A glutamate on a short helix stands out in this site, with aromatic side chains of the binder gathered around it. The target is an (S)-ureidoglycine aminohydrolase cupin domain-containing protein from Roseobacteraceae, and the binder is a nanobody. All structures and binding outcomes here are predictions, with no experimental measurements behind them.

Target sequence: MTAAAGQGAFCPQTDIPNPETPMSLLVPLDPSPDFAPKEATAAPERLLEGAPSFKTWELDTALAEAAKWGKIRTGIWEATAGKTISIKGETFEFCHILSGRCEISEDGGETHVFGAGDSFVMKPGFTGSRNTLETVKKIFVIAS

Starting nanobody: EVQLVESGGGLVQAGGSLRLSCVASGITEPLRFLAWYRQPPGNERDWVATIYQEETRYADSVKGRFTVSRDNAKNTLYLQMNSLEPEDTATYYCWDMLRDIWGQGTLVTVSS

The two are predicted to dock like this:
Amino acid sequence: MTAAAGQGAFCPQTDIPNPETPMSLLVPLDPSPDFAPKEATAAPERLLEGAPSFKTWELDTALAEAAKWGKIRTGIWEATAGKTISIKGETFEFCHILSGRCEISEDGGETHVFGAGDSFVMKPGFTGSRNTLETVKKIFVIAS
Amino acid sequence: EVQLVESGGGLVQAGGSLRLSCVASGITEPLRFLAWYRQPPGNERDWVATIYQEETRYADSVKGRFTVSRDNAKNTLYLQMNSLEPEDTATYYCWDMLRDIWGQGTLVTVSS
């Protein structure tokens, strides 16, 4: 890709830090982000009840893509009321609920209710459902 | 290695029927989380139907005309397509939702 901007073209773009402003390796996570989220609705194959909508703020994907273990994504997620299938495959997910209320049901297992202040993990191989009862806002960390 | 292979596509006249098969190999567990998708020529893939454990669900455009079933002894998912219409023309794909594995697809052409 030719860089249409500036005077640089065709060189590997650059890992060189700005010499006047060191890049920070500490990245705060703002639970009320100022930028526009990615918006989505439930994928049709996963939708069980309602018409939930989702907002995702990816707060630091550049560092996650440099990780030796694979991709690690962090961010804020919101979901309105509705029920969807949840299949993790080989993905690990940690969640911390900032607000709202949901039920997580594991296939062949129990249903758990989570609200503000609660945290949980969905391990690789998890299958089940999420029933959002009151609009949920959560911090997520996803490794894949 | 897990693989999905679709078959049963072909040319059929409007109003006709076809049965597609999706054979899974390299799997020792029952098929529980699978979907059919289709991609009309020049378009995005569209959801057709899902089996999730013992439940089946269908897109509105195929409900009442298409039926999903499976034979766990043969590790095979089926899509029975009846009352076919020209807009059903597409490449049909089988998808294992748990393993995120797609088959190569089988072409269905419905002529008027």

Numbering is sequential along each chain, not by an antibody scheme. The glutamate is the target's E45, contacted by binder Y37, W47, W95 and M97. Every mutation is made in the binder and judged against the reference, the best design so far, initially the starting nanobody.

The first design combines F33N in CDR1 with Y52F in CDR2. F33 rests on target I87 and T127, while Y52 contacts target I85 and I87 and hydrogen-bonds to D107 and the G128 backbone. Following these mutations, predicted binding is reduced. N33 bonds to target D107 and F52 lies against L48, I85, G128 and S129, but losing the tyrosine hydroxyl or the hydrophobic cover over I87 may cost more.

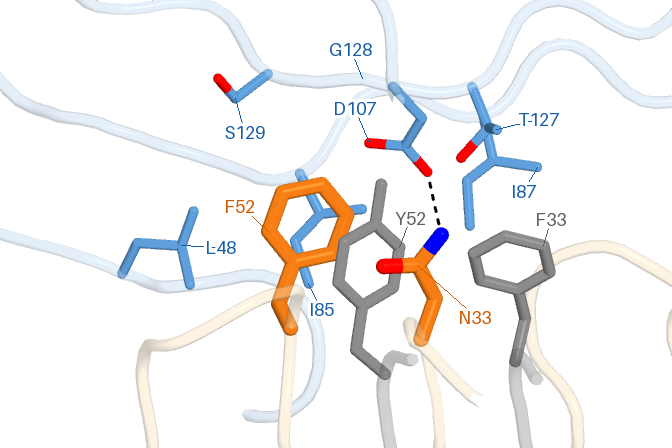
F33N and Y52F near target I85, I87 and D107, with old side chains gray, new ones orange and target residues blue. In every panel, a dashed line is a polar contact in that particular model; a bond that most other predictions lack is treated as absent in the text.

W95Y shrinks the CDR3 ring that lies against target E45. In its presence, modelled binding appears unaffected, and the reference stays. Y95 only grazes the glutamate, so the full tryptophan contact seems dispensable here.

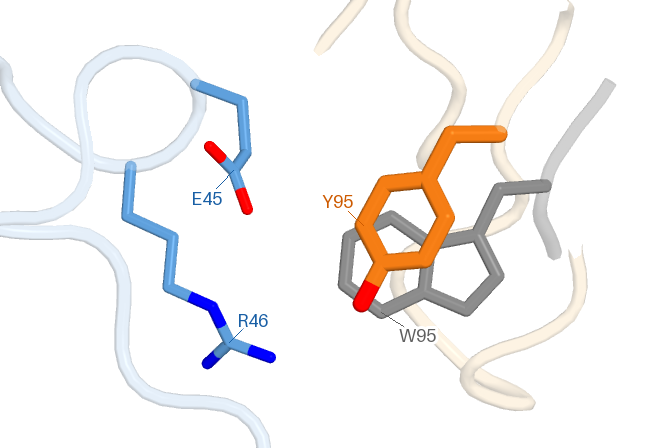
W95Y beside target E45 and R46.

F33I replaces the ring on target I87 and T127 with a branched aliphatic chain. Under this mutation, predicted affinity goes up, and the design becomes the reference. I33 keeps both contacts and adds target I85. Binder R32 gains a salt bridge to target D107, and binder T50 a hydrogen bond to the target's E45 backbone. The smaller hydrophobe probably lets its neighbors settle into better positions.

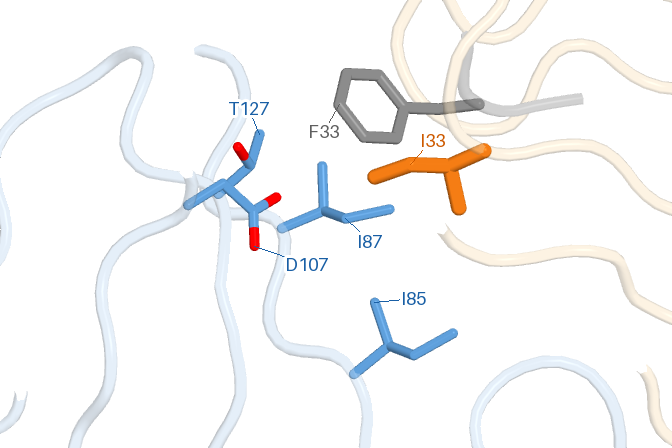
F33I among target I85, I87, D107 and T127.

R32Q and T50D alter those neighbors: R32 pairs with target D107 and bonds to T127, while T50 holds target E45. Following the pair, computed binding is essentially unaltered, and neither is kept. The nanobody adopts a different pose, with Q32 at target R46 and I87 and D50 lacking a stable partner, so this says little about either position in the original pose.

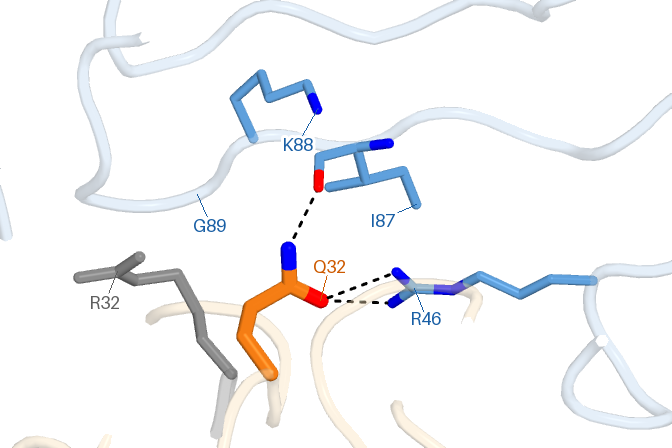
R32Q near target R46 and I87, with the old binder laid onto the new pose.

W95R puts a positive charge in place of the ring on target E45. In its presence, predicted binding appears greatly diminished. R95 hardly reaches the glutamate, and binder R32 loses its salt bridge. A flexible cation seems a poor substitute for an aromatic surface, even beside an acid.

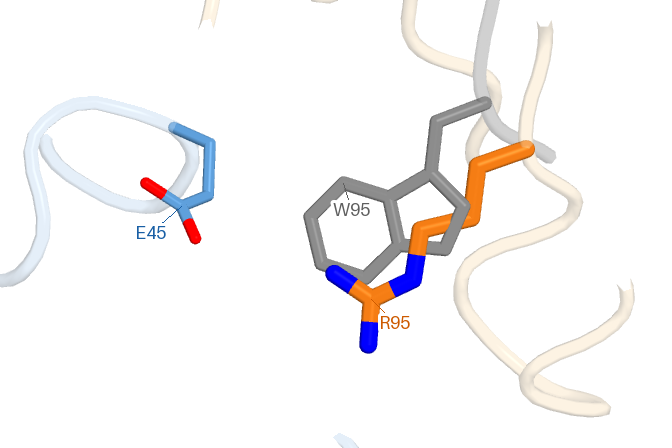
W95R beside target E45.

M97K changes the CDR3 methionine that touches target E45 and I87. Under it, expected affinity goes down sharply. No reliable pose emerges, so contacts cannot be read; burying a charge against the isoleucine is a plausible penalty.

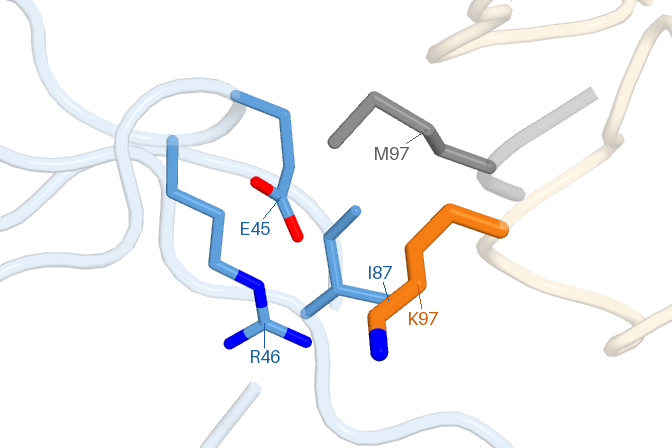
M97K near target E45, R46 and I87.

R32Y replaces the arginine on target D107 and T127, while A35N enlarges a residue that just brushes target E45. Following these mutations, predicted binding is much reduced. Y32 offers target D107 a hydrogen bond instead of a salt bridge, N35 adds little, and binder T50 lets go of target E45. Lost charge pairing or crowding at position 35 could be responsible.

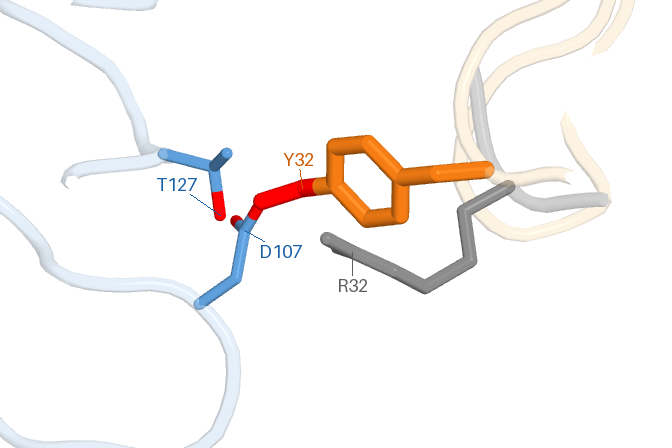
R32Y beside target D107 and T127.

W95K exchanges the tryptophan on target E45 for lysine. In its presence, computed binding appears severely diminished. K95 makes no lasting target contact, and binder T50 no longer packs against the glutamate. Taken with the tyrosine and arginine results, this suggests that the position needs a ring more than an opposite charge.

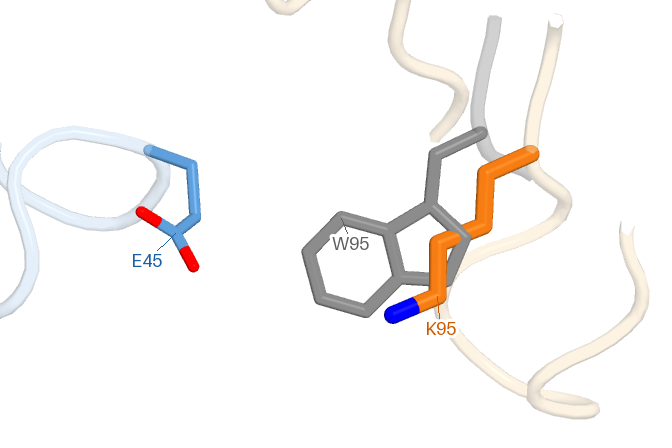
W95K beside target E45.

Q53R and E55Y come together in CDR2, where Q53 hydrogen-bonds to target D107 and E55 skims target L48. Under these mutations, predicted affinity goes up, and both enter the reference. R53 forms a salt bridge with target D107, while Y55 lies on target L48 and E49 and bonds to E49 and K83. Either may help, as may removing a negative charge near the target's E49.

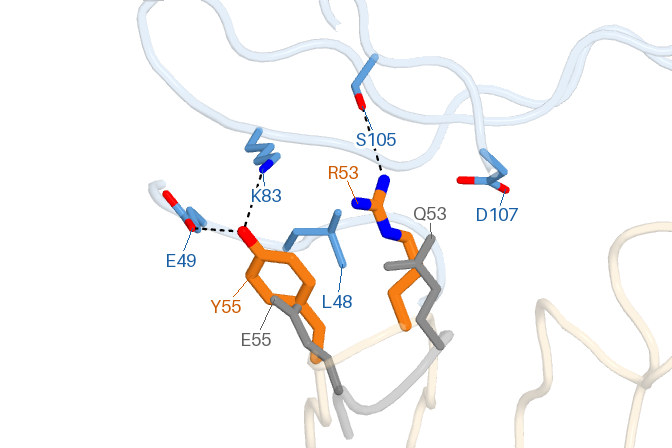
Q53R and E55Y near target L48, E49, K83 and D107.

R53K and Y55V then replace that bridging arginine and the tyrosine on target L48, E49 and K83. Following both, modelled binding is about unaltered, and the reference stands. K53 preserves the salt bridge, whereas V55 scarcely meets the target. The tyrosine's contacts may therefore matter less than the loop's charge.

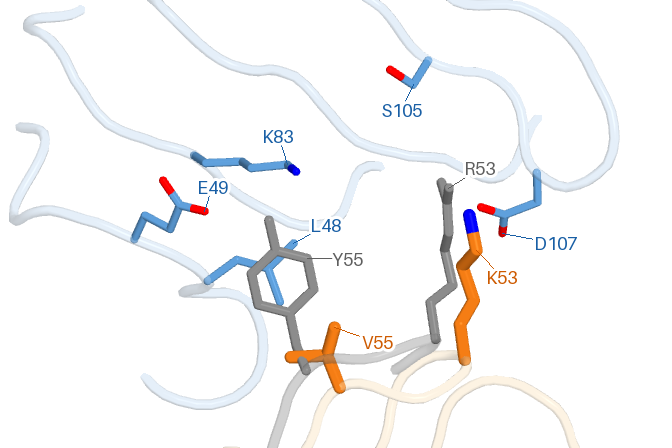
R53K and Y55V near target L48, E49, K83 and D107.

T50Y enlarges the residue on target E45, and Y52W the one on target L48, I85, D107 and G128. In their presence, predicted binding appears greatly diminished. The nanobody cannot be placed with confidence, perhaps because there is no room for one or both larger side chains.

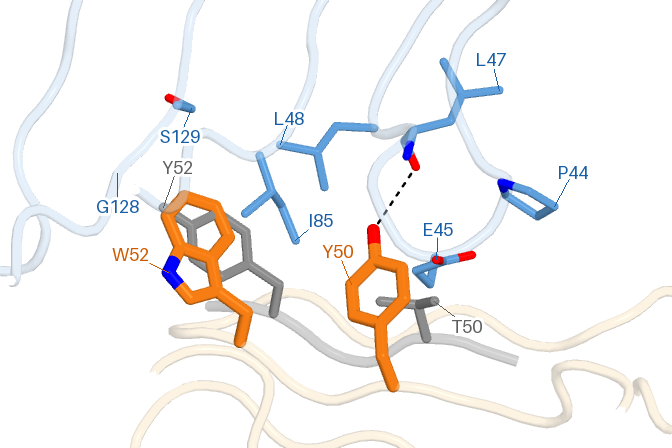
T50Y and Y52W near target E45, L48, I85 and G128.

R32K and Y55D change the arginine on target D107 and T127 and the tyrosine on target L48, E49 and K83. Under this pair, computed affinity goes down. K32 makes no salt bridge, and D55 has only a glancing contact with target L48. The missing bridge and repulsion from target E49 are both plausible causes.

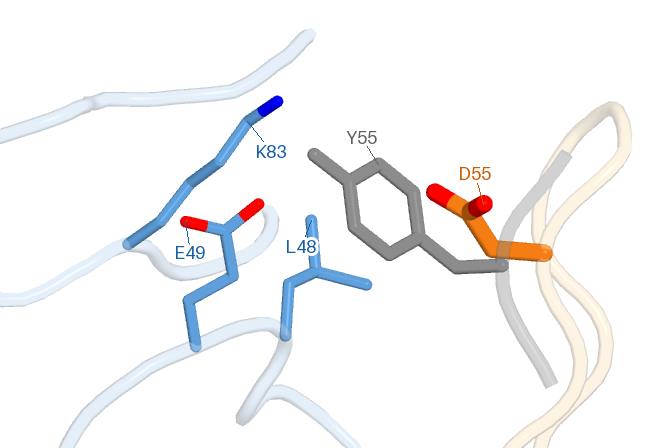
Y55D beside target L48, E49 and K83.

T50V removes the hydroxyl beside the target's E45 backbone, and Y52D removes the ring on target L48, I85 and D107. Following these mutations, predicted binding is strongly reduced. Both new residues make only marginal contact, and binder Y55 loses its bonds to target E49 and K83. An acid probably suits neither the hydrophobic patch nor the nearby aspartate, though the valine may contribute.

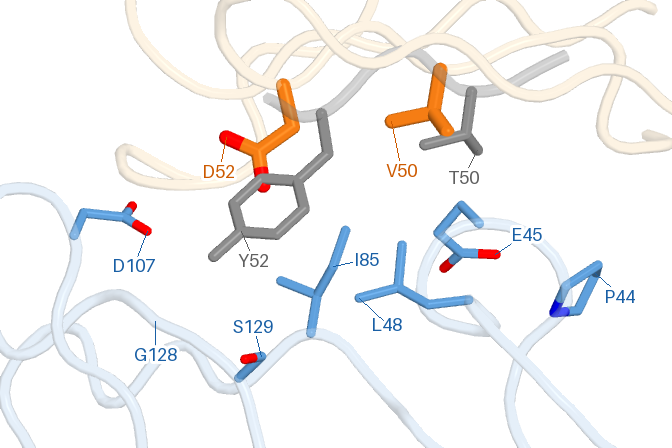
T50V and Y52D near target E45, L48, I85 and D107.

L34V alters a residue with no stable target contact, and L98I one that rests on target T127. In their presence, modelled binding appears enhanced, and both join the reference. V34 still makes no lasting contact and I98 still meets the same threonine, so the contacts do not explain the gain.

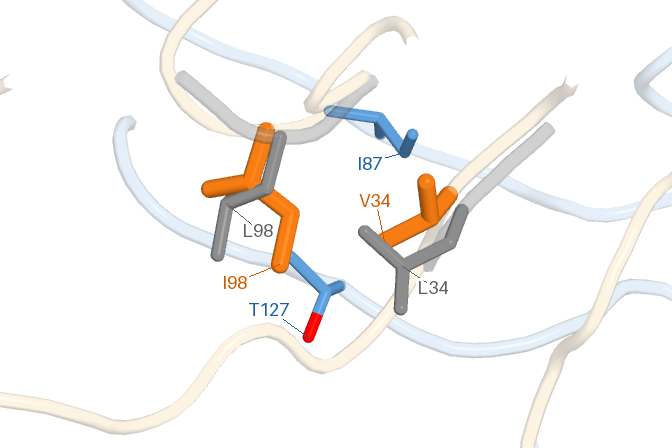
L34V and L98I with target I87 and T127.

I33N makes the residue on target I85 and I87 polar, while Y52L removes the tyrosine bonded to target D107 and G128. Under these mutations, expected affinity goes down steeply. No dependable pose results; the pair probably sacrifices both hydrophobic packing and hydrogen bonding.

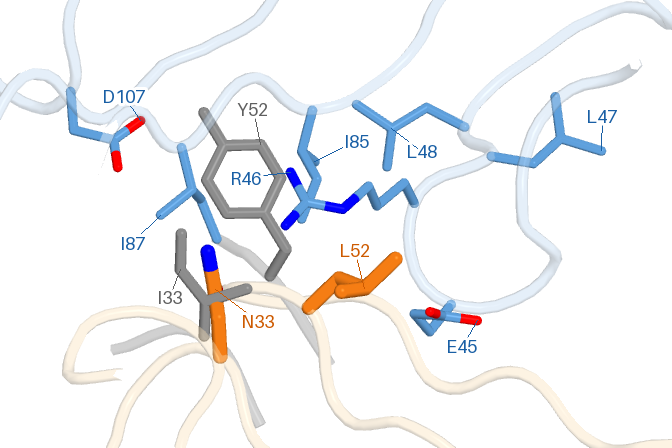
I33N and Y52L near target L48, I85, I87 and D107.

A35L adds bulk where alanine grazes target E45, and I98L restores leucine against target T127. Following the pair, predicted binding is much reduced. L35 now contacts the glutamate and L98 keeps the threonine, but binder Y37 loses target E45 and binder R32 loses its salt bridge. The added bulk may displace better interactions, although the reversion could share the blame.

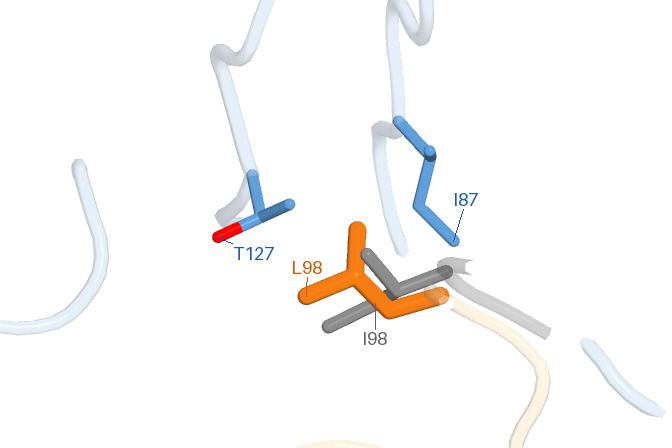
I98L beside target I87 and T127.

R32K changes the arginine on target D107 and T127, while I33F returns a ring to target I85 and I87. In their presence, computed binding appears greatly diminished. K32 keeps the salt bridge but not the bond to the threonine. F33 spreads onto target D107, which binder Y52 loses, suggesting that the ring crowds the tyrosine away; the lysine's share is unresolved.

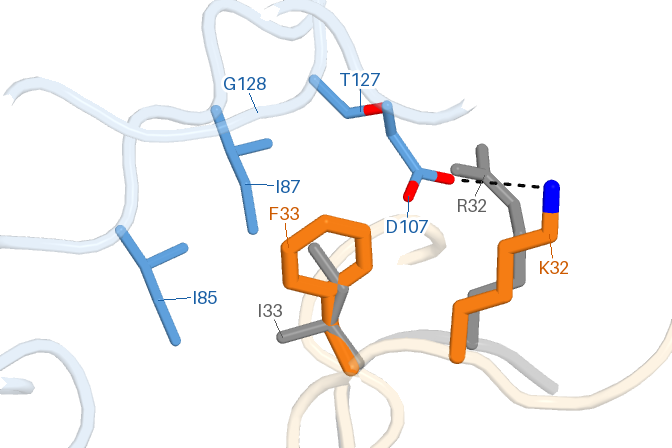
R32K and I33F among target I85, I87, D107 and T127.

R32N removes the charge facing target D107, and W95Y trims the ring on target E45. Under these mutations, predicted affinity goes down. N32 retains only a hydrogen bond to the aspartate, Y95 has no stable partner, and binder Y37 releases the glutamate. Since W95Y alone is neutral in the starting nanobody, the lost salt bridge is the likelier cause, though the background differs.

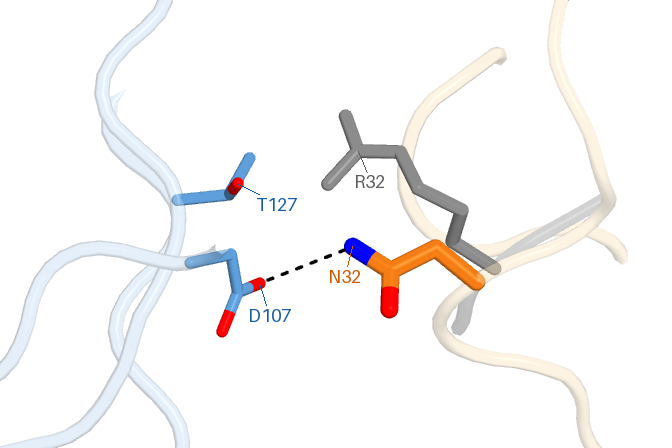
R32N beside target D107 and T127.

The best design overall carries F33I, L34V, Q53R, E55Y and L98I. It is predicted to bind far better than the starting nanobody, with a confidently modelled interface.

Final sequence: EVQLVESGGGLVQAGGSLRLSCVASGITEPLRIVAWYRQPPGNERDWVATIYREYTRYADSVKGRFTVSRDNAKNTLYLQMNSLEPEDTATYYCWDMIRDIWGQGTLVTVSS

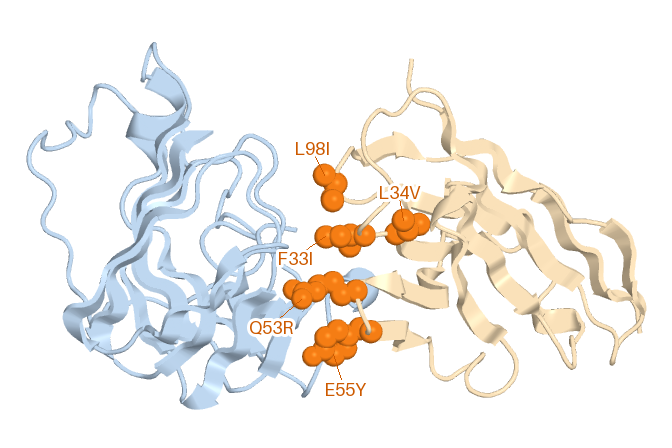
The final complex, with the target pale blue, the binder pale orange and side chains that differ from the start as orange spheres.

Around target E45, the predictions favor uncharged binder residues: Y37, W47, a small hydrogen-bonding T50, an aromatic ring at 95 and M97. Target D107 is where positive charge appears useful, from binder R32 and an arginine or lysine at 53. The target's L48, I85 and I87 suit isoleucine at binder position 33 and tyrosine at 52, which also bonds to target D107 and G128. Binder position 55 seems to accept tyrosine or valine, and V34 with I98 is favored as a pair.

The predictions argue against positive charge at binder positions 95 and 97, despite the neighboring glutamate. Less directly, because these mutations come in pairs, they also disfavor asparagine at 33, extra bulk at 35 or 50, an acid at 55 and replacing Y52.